# Editing a minibinder against QueH

The target is the bacterial epoxyqueuosine reductase QueH.

Target sequence: MMESEETRTEHETGAAQHDTGPKAEETPTPGSAGRVLLHICCAPCAVYSVQALKAEGFEVTGLFYNPNIHPAAEYIRRRDTLLQFEAELGIKVIYKDAGYDPQIWFREVTFREANRCFHCYRIRLEKTLFIAKHGRFEYFSSTLLYSTKQKHEVIAGLARDMAADGPNRFLYRDFRVGWQEGIEKSTAMGMYRQDYCGCLYSEVERRKKEVAGRKE

Starting binder: MSLKEIFAFVDSVDPEKLMKDVEEDPELKKLAKELIKALDDEDKEKAVEILLKMLDRIGVHIAPRQEGMMANLKDIVDDAIEERKEEKKQ

Backbone model:
């Protein structure tokens, strides 16, 4: 599986550009911009993000790695939704199901619960970069950059910091410009959606009144 | 937002030790008071500067080039300012 996602034409990266280099076209040749490993937090977040990257000529491979999603039933539902829609999105996705271990996530956020999202972003971006390096992807990015409800500058800054020492380049795109389009398209496609990021703490926050009952 | 919560993002900071250090270290105690004033004044840049000094004194050095850590610190300051504004309304 991993090998097939790495087998792209070696000349799409511009190795054949020594003489004249191709001029930019309004509709780029598929894959001409290079290979990107795109971390996917959930299927709805991938709709606009994948479309935007493919329109720029990137060959996109997804990575589903989200140890923050609890309980396991919710993890399975979100993973299976992405599986269901891969063909319609026009991508292949690497699933790190064997690496799903809630203990790893909880150990990263214990005693830091007020700032847990920073650590949650970090561990997911670190895994993405690690896989991008071993899969020889030229770029990596994340659908975390699509959400208007996430700490966008923290996500981008972490990714830039991680990439500073290596050959894999962080591909920054402000996917938030497609927020409304992504909602409309994912809804029309019938994707499973939730109104929280998937972690236990965010679920409690979302359902605070339902859990605690009425408070005077 | 408490000092424990503000410093929760730093892996090497023990919250209970931090609170003890602030009470026992005159310079940290001074900086903590200055931090509260900067937050009440909604002076984000000053608050970030003070937090960096406090971290440095306890052995945690954050370089300005660490964009993710710096962005996170600024975000924490923004949240602390908003929380203090809500507390003043009560």
């Amino acid at each position: 599986m991993m090998e097939s996602e790495e087998t792209r034409t070696e000349h799409e990266t511009g190795a054949a550009q020594h003489d004249t280099g191709p001029k930019a076209e309004e509709t780029p040749t598929p894959g001409s911009a290079g290979r990107v490993l795109l971390h996917i937090c959930c299927a709805p977040c991938a709709v606009y993000s994948v479309q935007a990257l493919k329109a720029e000529g990137f060959e996109v491979t997804g990575l589903f790695y989200n140890p923050n999603i609890h309980p396991a039933a919710e993890y399975i539902r979100r993973r299976d939704t992405l599986l269901q829609f891969e063909a319609e999105l026009g991508i292949k996705v690497i699933y790190k199901d064997a690496g799903y271990d809630p203990q790893i996530w909880f150990r990263e956020v214990t005693f830091r619960e007020a700032n847990r999202c920073f650590h949650c972003y970090r561990i997911r971006l670190e895994k993405t970069l690690f896989i991008a390096k071993h899969g020889r992807f030229e770029y990596f990015s994340s659908t975390l950059l699509y959400s208007t409800k996430q700490k966008h500058e923290v996500i981008a800054g972490l990714a830039r910091d991680m990439a500073a020492d290596g050959p894999n380049r962080f591909l920054y795109r402000d996917f938030r410009v497609g927020w409304q389009e992504g909602i409309e398209k994912s809804t029309a496609m019938g994707m499973y959606r939730q109104d929280y990021c998937g972690c236990l703490y965010s679920e409690v926050e979302r359902r605070k009144k339902e859990v605690a009952g009425r408070k005077e | 937002m408490s000092l424990k919560e503000i410093f929760a993002f730093v892996d090497s900071v023990d919250p209970e030790k931090l609170m003890k250090d602030v009470e026992e270290d005159p310079e940290l105690k001074k900086l903590a008071k200055e931090l509260i004033k900067a937050l009440d004044d909604e002076d984000k840049e000053k608050a970030v500067e003070i937090l960096l000094k406090m971290l440095d004194r306890i052995g945690v050095h954050i370089a300005p080039r660490q964009e993710g850590m710096m962005a996170n610190l600024k975000d924490i300051v923004d949240d602390a300012i908003e929380e203090r504004k809500e507390e003043k309304k009560q």

All structures and outcomes here are computed predictions, not measurements.

## D11H and G68Q

Binder D11 forms a salt bridge with target R112, and binder G68 makes a backbone hydrogen bond to target D161. What would you expect D11H and G68Q to do to binding?

Result: Probably weaken it greatly, as the mutant has no reliable predicted pose. Losing the charge pair or crowding the glycine's position could be responsible.

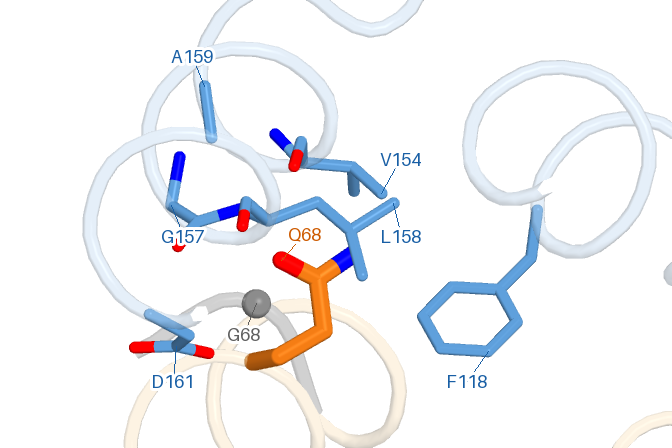
G68Q overlaid on the earlier pose near target G157 and D161, with the old residue gray, the new orange and the target blue. These views use one predicted model apiece and draw its polar contacts as dashes; the text goes by what most predictions agree on, which may be fewer bonds.

## E67L and N72H

In binder helix 5, E67 touches target G157, pairs with R160 and sits near the like-charged D161. Binder N72 rests against target F118 and V154. How do E67L and N72H affect binding?

Result: Predicted binding strength increases, and this mutant becomes the working design. Binder L67 lies against target G157 and R160, keeping a backbone hydrogen bond to D161. Binder H72 touches target F118, and both it and binder D11 now hydrogen-bond to target N115. Reduced repulsion, the new bonds or both may explain the gain.

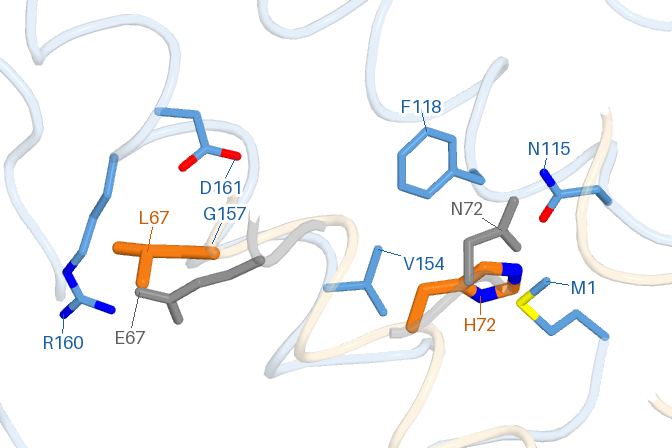
E67L and N72H with target N115, F118, R160 and D161.

## F9K, A71G and D78E

Binder F9, in helix 1, touches target A114; binder A71 meets target E153 and V154; binder D78 has no lasting contact. Are F9K, A71G and D78E a help, a hindrance or neither?

Result: A large predicted hindrance, leaving no dependable pose. Glycine may sacrifice alanine's packing and loosen helix 5, though its effect is not isolated.

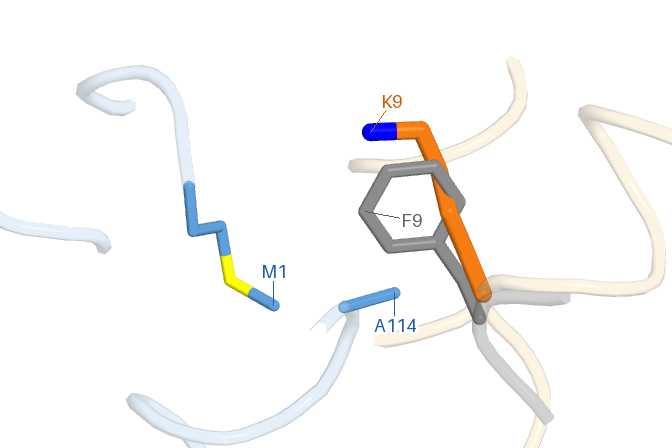
F9K overlaid on the earlier pose beside target A114.

## F9H and H72S

Binder F9 touches target A114, while binder H72 engages target N115 and F118. What is your call on F9H with H72S: keep, cut or indifferent?

Result: Cut; predicted binding worsens sharply, and the binder's placement becomes uncertain. Serine may be too short to replace histidine's contacts.

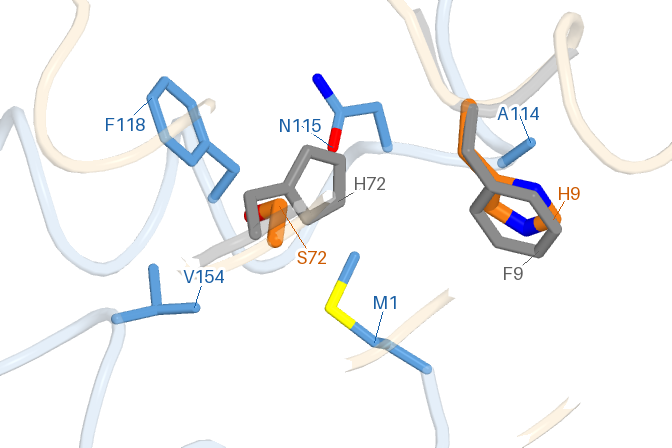
H72S and F9H overlaid on the earlier pose near target A114, N115 and F118.

## D11S and D78S

In the working design, loop residue D11 pairs with target R112 and hydrogen-bonds to target N115 and H119. Binder D78 has no steady partner. What should D11S and D78S do to binding?

Result: Weaken it greatly, the prediction suggests. Binder S11 still touches target R112, but the salt bridge and hydrogen bonds vanish, the likeliest cause. Binder F9 also shifts from target A114 to N115.

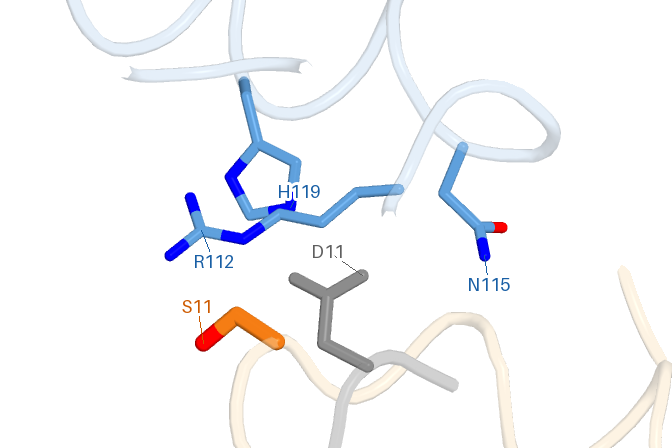
D11S with target R112, N115 and H119.

## K44R and G68R

Binder K44, in helix 4, makes no stable target contact; binder G68 has its backbone bond to target D161. What is the impact of K44R and G68R?

Result: Predicted binding strength decreases steeply, with no trustworthy pose. Both mutants that enlarge G68 fare alike, suggesting little room there, although each carries another edit.

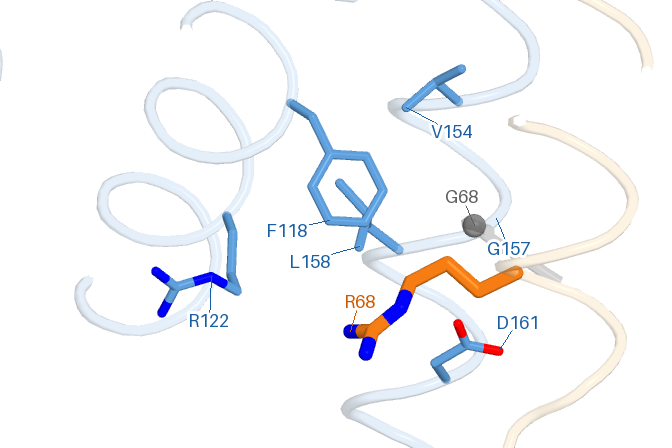
G68R overlaid on the earlier pose near target F118, L158 and D161.

## R65L and D79P

Binder loop residue R65 grazes target D161, and binder D79 forms a salt bridge with target K151. What is your verdict on R65L and D79P: help, hindrance or neither?

Result: A severe predicted hindrance, and no clear pose emerges. Proline removes the charge and probably distorts helix 5; R65L may contribute too.

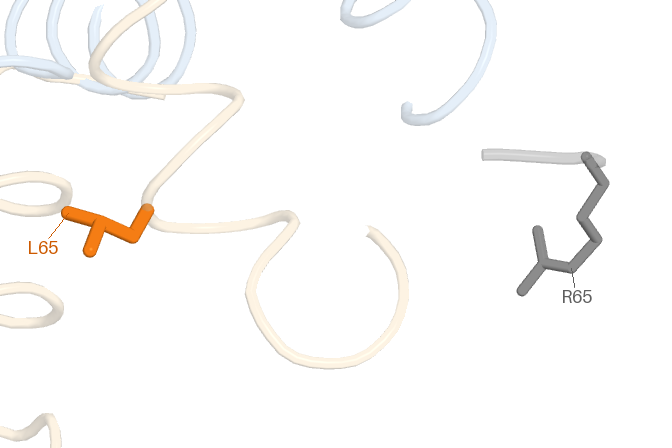
R65L overlaid on the earlier pose, with no target residue near enough to draw.

## K44N, L67I and M69F

Binder L67 lies against target G157 and R160, binder M69 meets target F118, and binder K44 lacks a steady partner. Would you keep K44N, L67I and M69F, cut them or be indifferent?

Result: Cut; predicted binding is far worse. Binder I67 loses target R160, and binder F69 only brushes target F118 and D161. Poorer shape matching seems to outweigh a salt bridge gained between binder D75 and target K151.

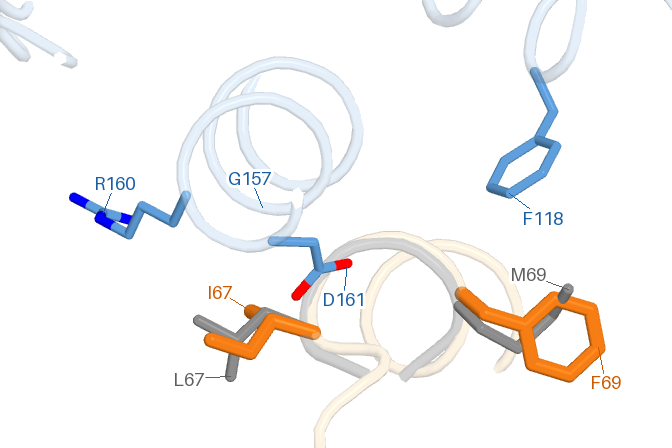
L67I and M69F with target F118, G157, R160 and D161.

## F9I and D75I

Binder F9 rests on target A114, while binder D75 skims target K151 and V154. How would you expect F9I and D75I to change binding?

Result: Probably weaken it greatly; no convincing pose is predicted. Isoleucine branches close to the backbone and may suit these helical sites poorly, and it offers target K151 no polar partner.

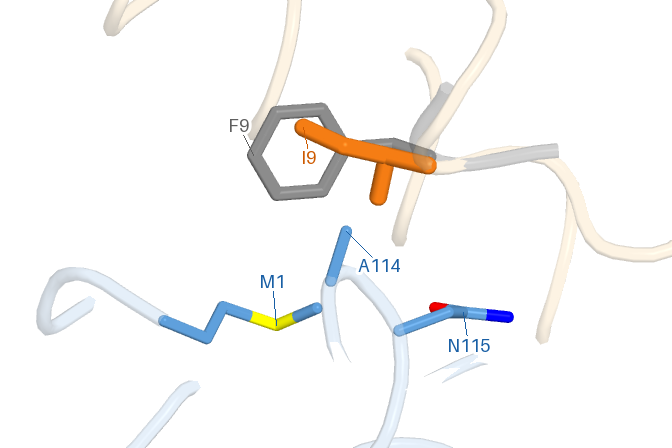
F9I overlaid on the earlier pose near target A114 and N115.

## A8F and F9Y

Binder A8 lightly touches target A114, which binder F9 contacts more fully. What impact do A8F and F9Y have?

Result: Predicted binding strength decreases greatly. Both new rings meet target A114, and binder Y9 adds a backbone hydrogen bond to target N115, so the contacts do not explain the loss.

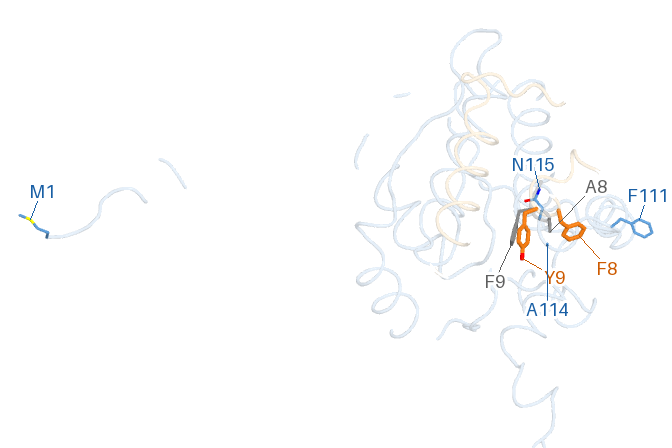
F9Y and A8F with target F111, A114 and N115.

## R65L, M69A and A71T

Binder R65 grazes target D161, binder M69 contacts target F118, and binder A71 sits against target E153 and V154. Do R65L, M69A and A71T help, hinder or do neither?

Result: They are predicted to hinder greatly, leaving the pose unresolved. Alanine may leave a gap at 69, and threonine may crowd 71. R65L, shared with an earlier losing mutant, is also a suspect.

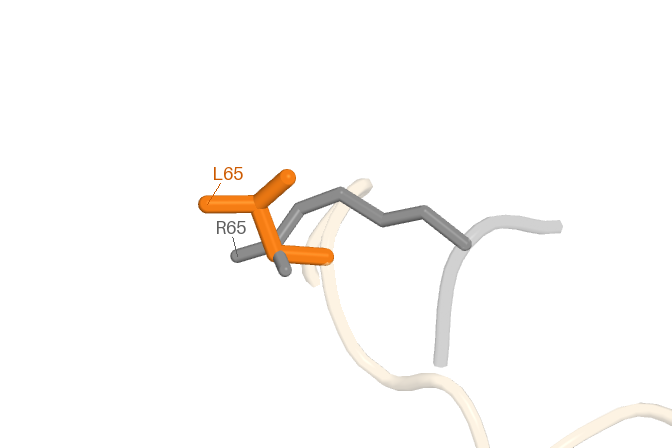
R65L superimposed on the earlier pose, without any target residue in drawing range.

## F9R, V10I and E45D

Binder F9 touches target A114; binder V10, in a loop, and E45, in helix 4, have no lasting target contacts. Keep, cut or indifferent on F9R, V10I and E45D?

Result: Keep; predicted binding improves, and all three enter the working design. Binder R9 still meets target A114, while the other two remain off the interface. Binder D75 gains a salt bridge to target K151, though binder M69 and H72 lose packing against target F118 and N115, respectively. No single edit can take the credit.

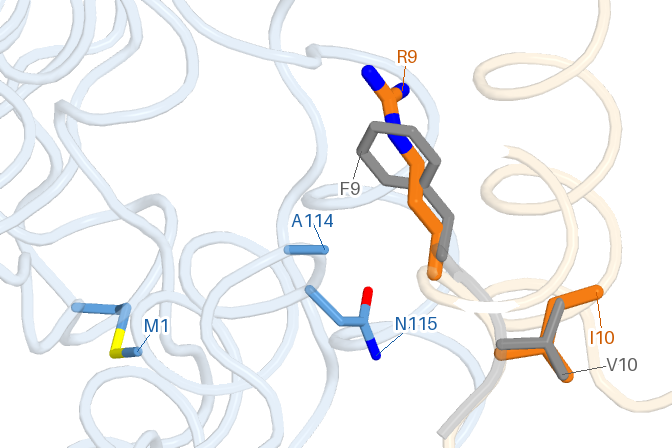
F9R and V10I with target A114 and N115.

## L67Q and D75S

Binder L67 contacts target G157, R160 and D161, and binder D75 pairs with target K151. What do you expect L67Q and D75S to do to binding?

Result: Strengthen it, according to the prediction, so both join the working design. Binder Q67 preserves leucine's contacts, and binder S75 hydrogen-bonds to target K151. Neutral polar side chains may suit these charged surroundings.

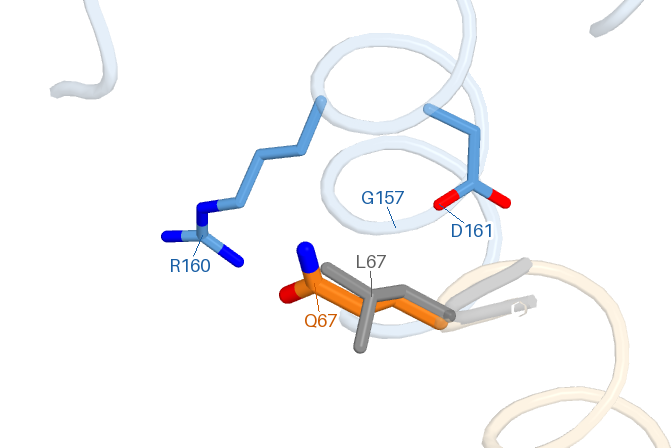
L67Q with target G157, R160 and D161.

## D11N and Q67L

Binder D11 engages target R112, N115 and H119, while binder Q67 lies along target G157 and R160. How do D11N and Q67L affect binding?

Result: Predicted binding strength decreases. Binder N11 hydrogen-bonds to target R112 and H119 but loses the salt bridge and the bond to N115. Contacts at binder position 67 are unchanged, pointing toward the lost charge, though restoring leucine may also cost something.

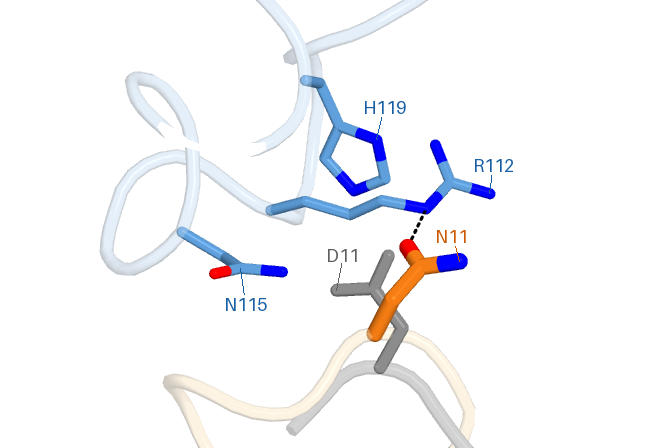
D11N with target R112, N115 and H119.

## R9A and Q66I

Binder R9 rests against target A114, and binder loop residue Q66 just reaches target D161. Are R9A and Q66I a help, a hindrance or neither?

Result: A large predicted hindrance. Binder A9 only skims target A114 and N115, while binder I66 still grazes target D161. Lost packing at position 9 is a plausible cause.

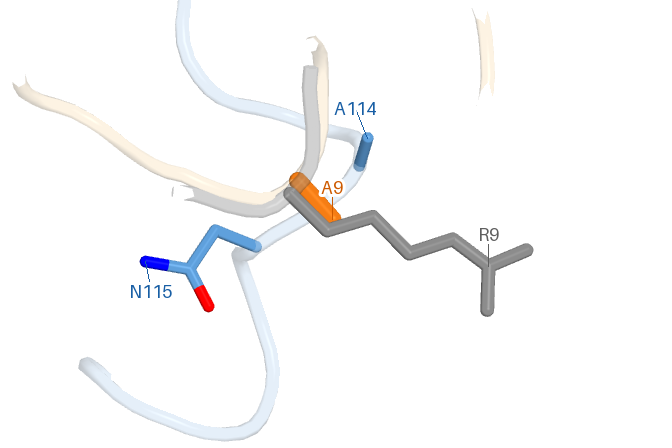
R9A with target A114 and N115.

## What QueH wants from a binder

The best design carries F9R, V10I, E45D, E67Q, N72H and D75S. It has a confidently modelled interface and is predicted to bind far better than the start.

Final binder: MSLKEIFARIDSVDPEKLMKDVEEDPELKKLAKELIKALDDEDKDKAVEILLKMLDRIGVHIAPRQQGMMAHLKSIVDDAIEERKEEKKQ

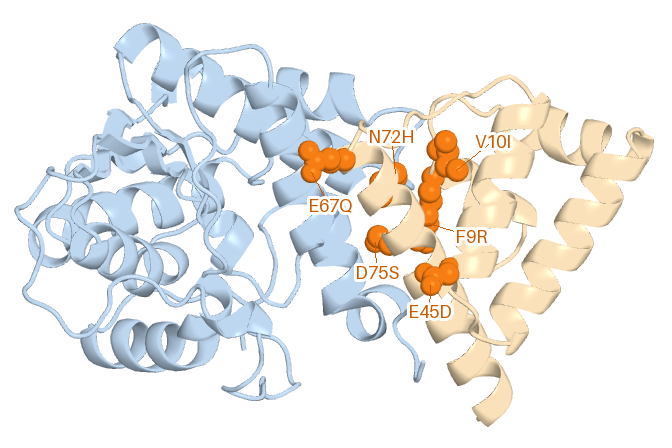
The final complex, with the target pale blue, the binder pale orange and side chains changed from the start as orange spheres.

Because edits come in groups, each position's preference is an inference. The predictions favor aspartate at binder position 11, facing target R112, N115 and H119, and a long arginine at binder position 9, against target A114.

Along binder helix 5, they favor uncharged Q67 beside target R160 and D161, tiny G68 against target D161, flexible M69 on target F118, and small A71 against target E153 and V154. Binder H72 supplies a ring for target F118 and a hydrogen bond for N115, while the binder's polar S75 and acidic D79 hold target K151.

The predictions discourage neutralizing binder D11, enlarging G68, shortening the side chains at 9 or 72, reshaping M69 or A71, and placing proline in helix 5.